Engineer: The target is a bacterial glycine cleavage system H protein.

Target sequence: MEFPEDLYYSKEHTWVRLAAGKAVIGVTDHAQKELGAIVFADLPEDGADIEKNEILGSLESSKTVAEVVAPISGQVLKSNRDLEEDPSLINDDPYGNGWLVAMEIDDPDELEGLLNSVEYENFLEKKDARKEVKG

Starting minibinder: MTKAELDRAILLVYWYMARRYKRKGNTRKYERIRKRFILFYLRRRDSSPEVRKEFRKLVEGNPDIKEFVEELLEEHKKEQ

Computed backbone of the complex, before any changes:
């Protein structure tokens, strides 16, 4: 399972790549593995205003439909239209061609709540340990 | 990446936002972001030697950011 060190992560299993005051957002390798083969992505229109912790879109797999929770607030610059024709890019390349939205950031302080790669990996390990105990 | 490096990244996002709003002529958002920049800068700089070091690297390596910070610090003192 991959945790690129140049990204920030949410507990809702999204990643954020920062570049020049903008953010690119996708789902983590963990999230796409949990969902399985993705067959449809429902993403916001360009120009949409998104609030942190609101649903920015949804991903449908053969098993389930998952809501994508926005890790930060901002305005959508572009949704990844390649996912309309090939949503499996999310499975095959979640940190690259499988990106979901690019946004202008409204509130940089919201970035303080994100996890680095080590913190996210530790979060997943603690979550897995809790699941085993609850068994 | 360290937490101090994240604080530097946040400060840089504030900088790019300020530049964008100024270029677009959005004076209200520009002034809001300038104030939020300096409040974040002071709060984080004063909380950690490592953040102070990272902020110094950014400021000393970028004359436009240095001038921006110096102007905002002076304005902040006058409001005290």
């Amino acid at each position: 399972m991959e945790f690129p060190e140049d990204l920030y992560y949410s507990k809702e299993h999204t990643w954020v790549r920062l570049a020049a005051g903008k953010a690119v957002i996708g789902v983590t390798d963990h999230a796409q593995k949990e969902l399985g083969a993705i067959v449809f992505a429902d993403l916001p229109e360009d120009g949409a205003d998104i609030e942190k912790n609101e649903i920015l879109g949804s991903l449908e797999s053969s098993k389930t439909v998952a809501e994508v929770v926005a890790p930060i607030s901002g305005q959508v610059l572009k949704s990844n239209r390649d996912l309309e024709e090939d949503p499996s890019l999310i499975n095959d390349d979640p940190y690259g061609n499988g990106w979901l939205v690019a946004m202008e950031i409204d509130d940089p302080d919201e970035l303080e709540g994100l996890l680095n790669s080590v913190e996210y990996e530790n979060f997943l390990e603690k979550k897995d340990a809790r699941k085993e105990v609850k068994g | 990446m360290t937490k101090a490096e994240l604080d530097r990244a946040i400060l840089l996002v504030y900088w790019y936002m300020a530049r964008r709003y100024k270029r677009k002529g959005n004076t209200r958002k520009y002034e809001r972001i300038r104030k939020r920049f300096i409040l974040f800068y002071l709060r984080r700089r004063d909380s950690s030697p490592e953040v102070r070091k990272e902020f110094r690297k950014l400021v000393e390596g970028n004359p436009d950011i240095k001038e921006f910070v110096e102007e905002l610090l002076e304005e902040h003192k006058k409001e005290q």

Analyst: All structures and binding outcomes here are predictions, with nothing measured.

Engineer: The first variant carries K3G, V13L, Y14F and R36Y. What do the original residues touch?

Analyst: On the target, K3 pairs with E119, V13 rests against G21, I105 and P108, Y14 covers P108 and hydrogen-bonds to D109, and R36 pairs with D107 and D109. Predicted affinity falls sharply, and no reliable pose emerges. Losing salt bridges and a hydroxyl together may be responsible. The starting design remains the incumbent.

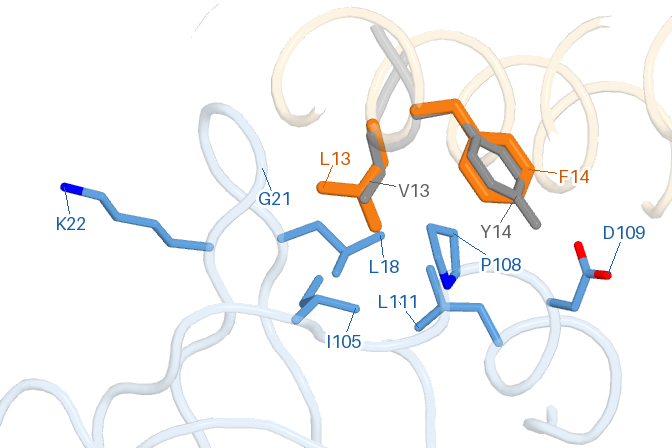
V13L and Y14F, overlaid on the earlier design's pose near target I105, P108 and D109, with old side chains gray, new ones orange and target residues blue. Only one of the repeated predictions is pictured each time, with dashes for its possible hydrogen bonds; the discussion ignores those that don't recur across predictions.

Engineer: What about K3R alone, changing the partner of target E119?

Analyst: It outperforms in silico and becomes the incumbent. Arginine keeps the salt bridge and adds hydrogen bonds to the target backbone at E112 and L114. Its broad guanidinium group probably serves more acceptors than lysine can.

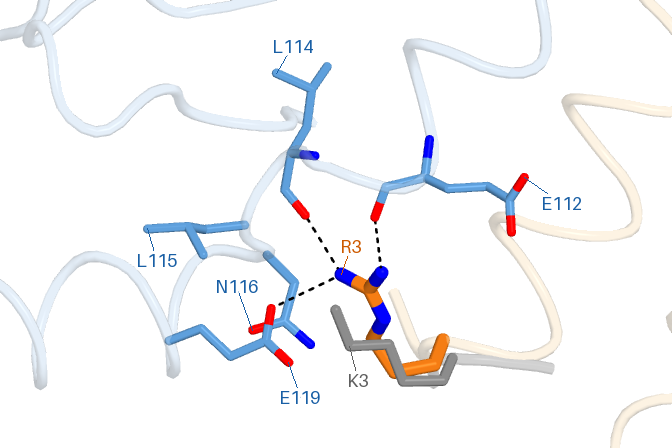
K3R beside target E112, L114 and E119.

Engineer: And M1K, I10T, Y14K and Y16L?

Analyst: M1 lies along target E5, D6, Y8 and N116. In the first helix, I10 nestles against target P108, L111 and E112, Y14 meets P108 and D109, and Y16 covers A20 and G21. This is a far poorer predicted binder, with no dependable placement. Stripping so much nonpolar surface is a plausible cause.

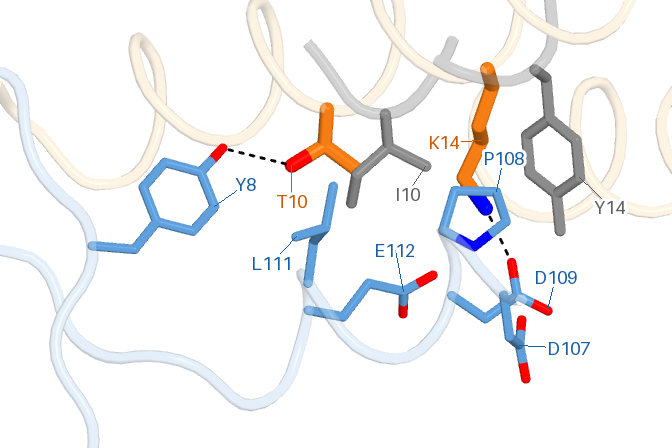
I10T and Y14K near target P108, D109, L111 and E112.

Engineer: How about M1P, R8A, R44K and D64E?

Analyst: Besides M1's contacts, binder R44 grazes target E112, while R8 and D64 have no lasting partners. Predicted affinity rises, so all these mutations carry forward. Proline sits against target E5, D6 and Y8 and keeps the backbone hydrogen bond to N116, though the one to E5 goes. K44 forms a salt bridge with target E112. Either change could help, but neither is isolated.

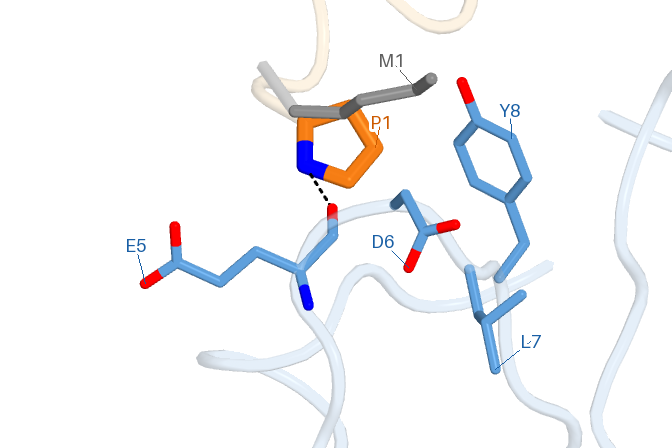
M1P beside target E5, D6 and Y8.

Engineer: What does Y21F do?

Analyst: Binder Y21 has no consistent contact with the target. The mutation is predicted to be tolerated, without gain, so the incumbent stays. Phenylalanine makes no contact either, suggesting that this hydroxyl matters little.

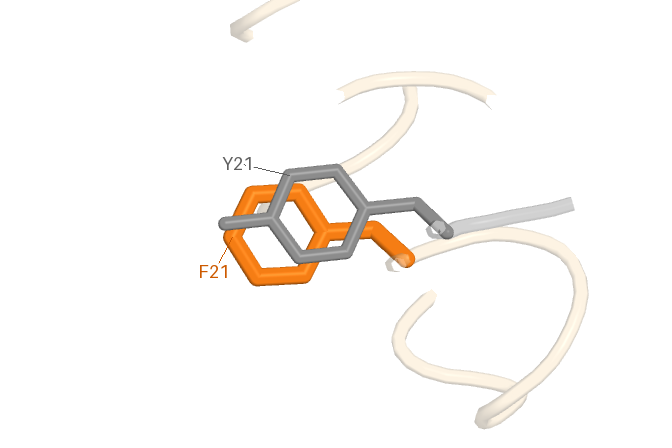
Y21F, with no target residue near enough to show.

Engineer: Suppose we combine L6Q, R36V and R43H.

Analyst: L6 leans on target Y8 and L111. From the second helix, R36 pairs with target D107 and D109, and R43 with E112. The variant underperforms in silico. Q6 keeps Y8 and hydrogen-bonds to the L111 backbone, but V36 and H43 disengage, and binder F40 loses target E112. The new bond probably cannot repay the lost salt bridges.

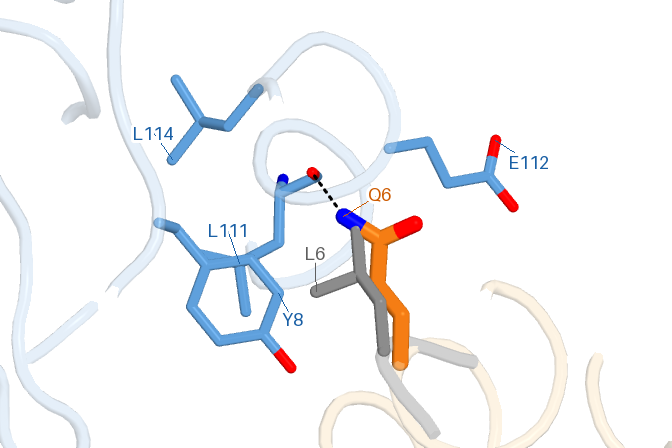
L6Q near target Y8 and L111.

Engineer: What happens with T2S, I10E and F40L?

Analyst: T2 brushes target N116, I10 sits on P108, L111 and E112, and F40 rests on E112. By the model, this variant is much less likely to bind, and its pose is unresolved. I suspect I10E, which would put a negative charge against nonpolar residues and beside a target glutamate, although the other mutations may contribute.

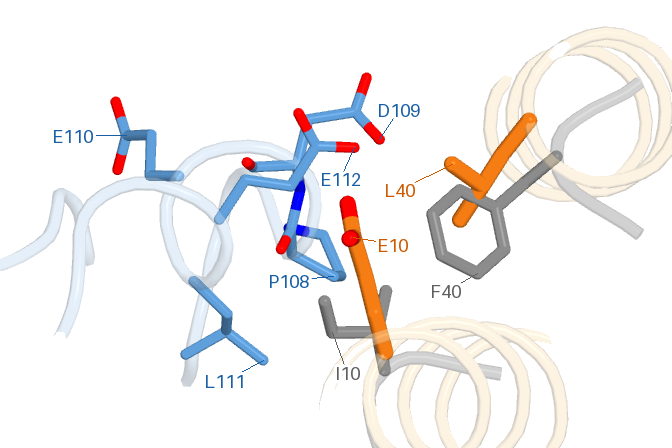
I10E and F40L near target P108, L111 and E112.

Engineer: And P1M, E5Q and K78R?

Analyst: P1 contacts target E5, D6, Y8 and N116. The binder's own E5 skims target Y8, and K78 has no steady partner. Predicted affinity is about level, and the incumbent stands. Methionine retains those contacts except target E5, while Q5 and R78 add nothing. Proline therefore seems optional.

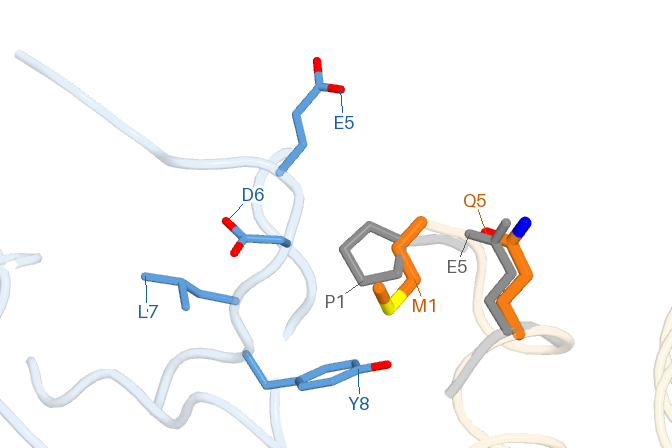
P1M and E5Q near target E5, D6 and Y8.

Engineer: Consider P1I, R3Q, Y16L and R43I.

Analyst: P1 has the contacts just described, R3 engages target E112, L114 and E119, Y16 touches A20, and R43 pairs with E112. The combination is predicted to be severely damaging, leaving no trustworthy pose. Removing both arginines from an acidic surface is a likely factor, but blame can't be apportioned.

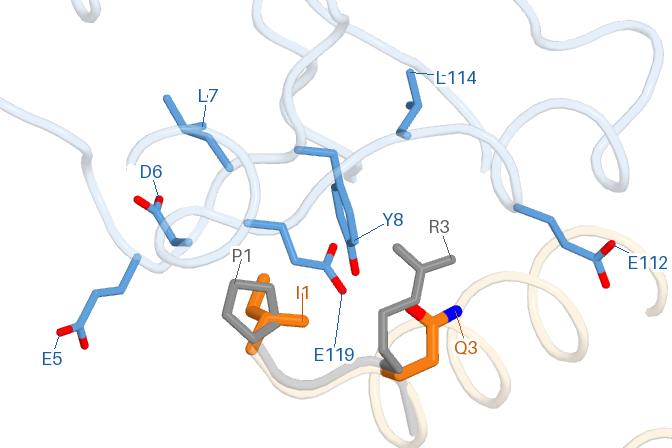
P1I and R3Q near target Y8, E112, L114 and E119.

Engineer: How does Y14L fare by itself?

Analyst: Y14 lies against target P108 and D109, hydrogen-bonding to the latter. Predicted affinity drops steeply. Leucine holds only P108, while binder P1 trades target D6 for N116. This isolates the tyrosine's importance: it probably supplies both a broad ring for packing and a hydroxyl for the aspartate.

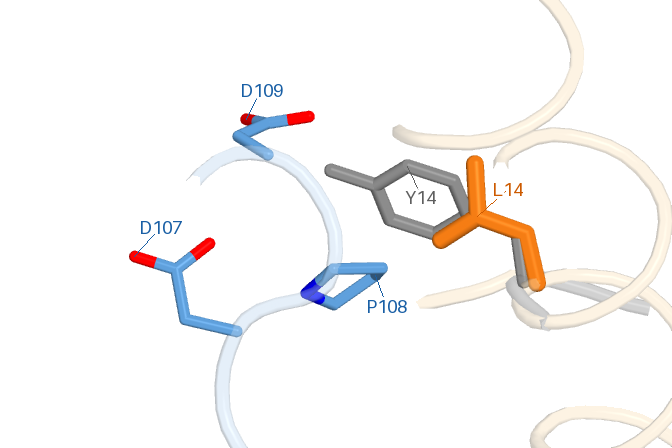
Y14L beside target P108 and D109.

Engineer: And R3Q by itself?

Analyst: R3 bonds to the target backbone at E112 and L114 and pairs with E119. The variant is a poorer predicted binder. Glutamine only grazes E112 and E119, and binder V13 loses target G21. Being shorter and neutral, glutamine apparently cannot sustain that network. The loss is smaller than in the earlier combination containing R3Q, so its companions probably hurt too.

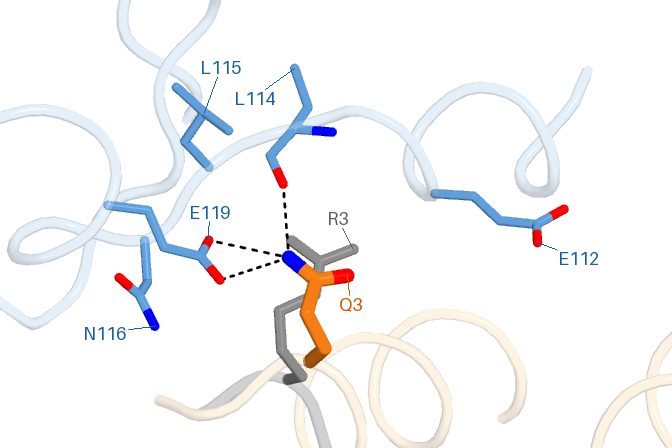
R3Q beside target E112, L114 and E119.

Engineer: What of L6F, I10H and Y14F?

Analyst: L6 meets target Y8 and L111, I10 meets P108, L111 and E112, and Y14 meets P108 and D109. The variant underperforms badly in silico, with no credible docking. Rigid rings at 6 and 10 may fit poorly, and phenylalanine lacks the hydroxyl for D109, but these effects aren't separated.

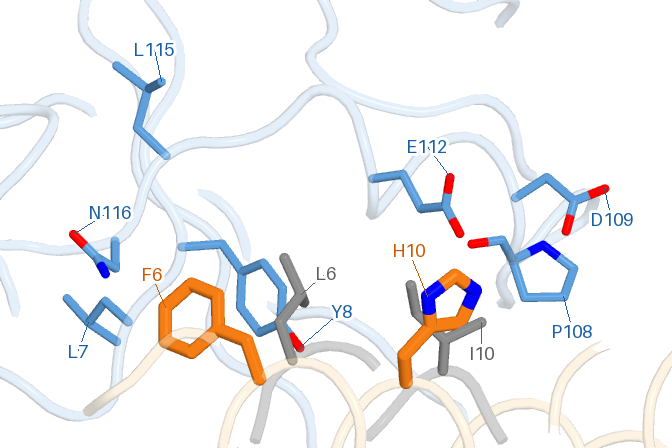
I10H and L6F near target Y8, P108 and E112.

Engineer: Take E5L, F40G and K44R together.

Analyst: Binder E5 skims target Y8, F40 rests on target E112, and K44 pairs with that same glutamate. This is a better predicted binder and the new incumbent. L5 still just skims Y8 and G40 makes no contact, but R44 bridges target D109 and E112. Binder L6 gains target E112, V13 gains L18, and P1 gains V118 while losing D6, Y8 and its hydrogen bond to N116. Arginine at 44 hardly engaged earlier, so removing F40's ring may give it room. No mutation can claim sole credit.

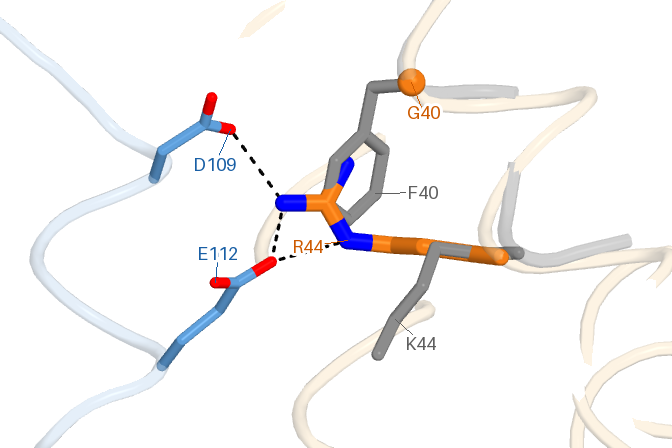
K44R and F40G near target D109 and E112.

Engineer: Does V59K change anything?

Analyst: V59, in the binder's third helix, has no regular target contact. Predicted affinity holds steady, and the incumbent stays. Lysine finds no partner, so positive charge presumably needs to be within reach of an acid to help.

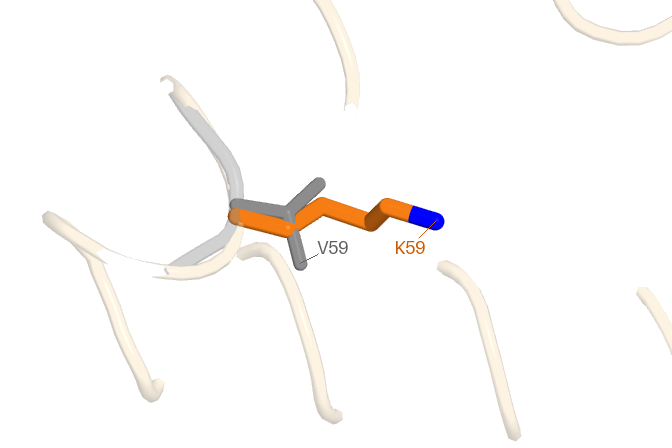
V59K, with no target residue close enough to draw.

Engineer: What about L5T?

Analyst: L5 only brushes target Y8. The variant performs about equally in silico and isn't adopted. Threonine's contact is just as faint, suggesting that this peripheral position accepts varied chemistry.

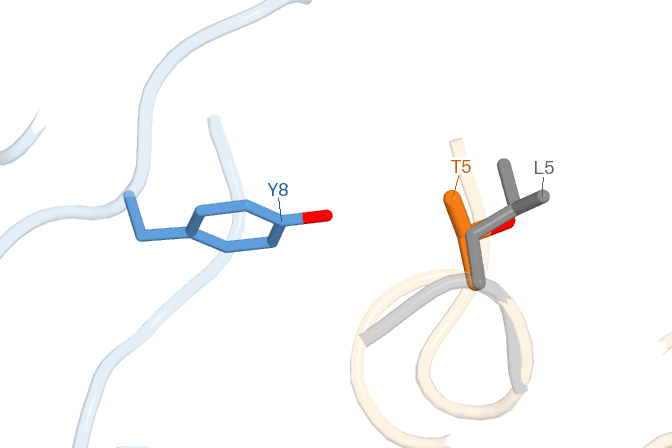
L5T beside target Y8.

Engineer: And Y14F, Y16M, R36L and R43N?

Analyst: Y14 engages target P108 and D109, Y16 covers A20 and G21, R36 now pairs with D107, and R43 with E112. Binding becomes far less likely, by the model, and no convincing pose remains. Losing the hydroxyl and both charges probably leaves the acidic patch without enough partners.

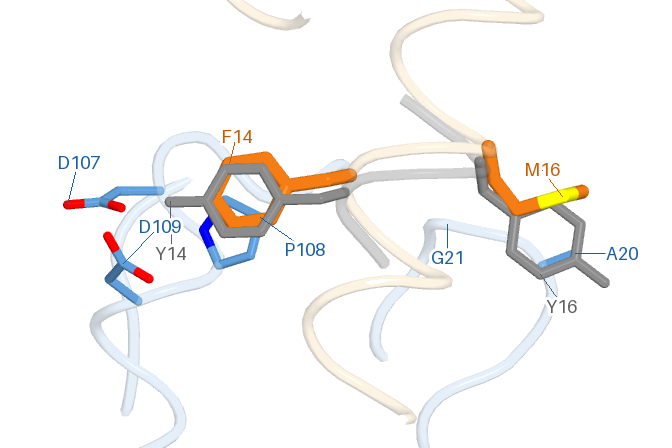
Y14F and Y16M near target A20, G21, P108 and D109.

Engineer: Which design comes out best overall?

Analyst: The incumbent, carrying M1P, K3R, E5L, R8A, F40G and D64E, with position 44 back to arginine. It is a far better predicted binder than the start, and its modelled interface is confident.

Final sequence: PTRALLDAAILLVYWYMARRYKRKGNTRKYERIRKRFILGYLRRRDSSPEVRKEFRKLVEGNPEIKEFVEELLEEHKKEQ

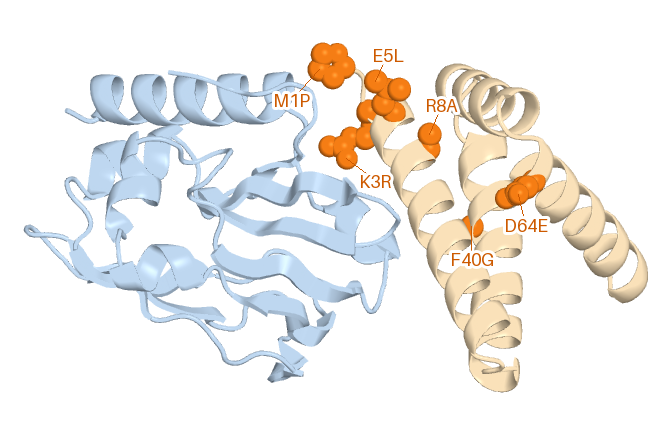
The whole final complex, with the target pale blue, the binder pale orange and side chains that differ from the start as orange spheres.

Engineer: So what does this target want from a binder?

Analyst: The predictions favor a nonpolar stripe bordered by positive charges. Binder L6, I10, V13 and M17 supply aliphatic packing over target Y8, L18, I105, P108 and L111, while Y16 covers A20 and G21. Support for these comes from contacts and combined mutations.

The clearest individual preferences are tyrosine at 14, for target P108 and D109, and arginine at 3, for E119 and the nearby backbone. Binder R20, R36, R43 and R44 complement target E104, D107, D109 and E112. Binder positions 5, 21 and 59 look permissive, and the ring at 40 appears dispensable.

The predictions argue against replacing Y14 or neutralizing R3 and, less directly, against polar residues at 10 or removing the charges at 36 and 43.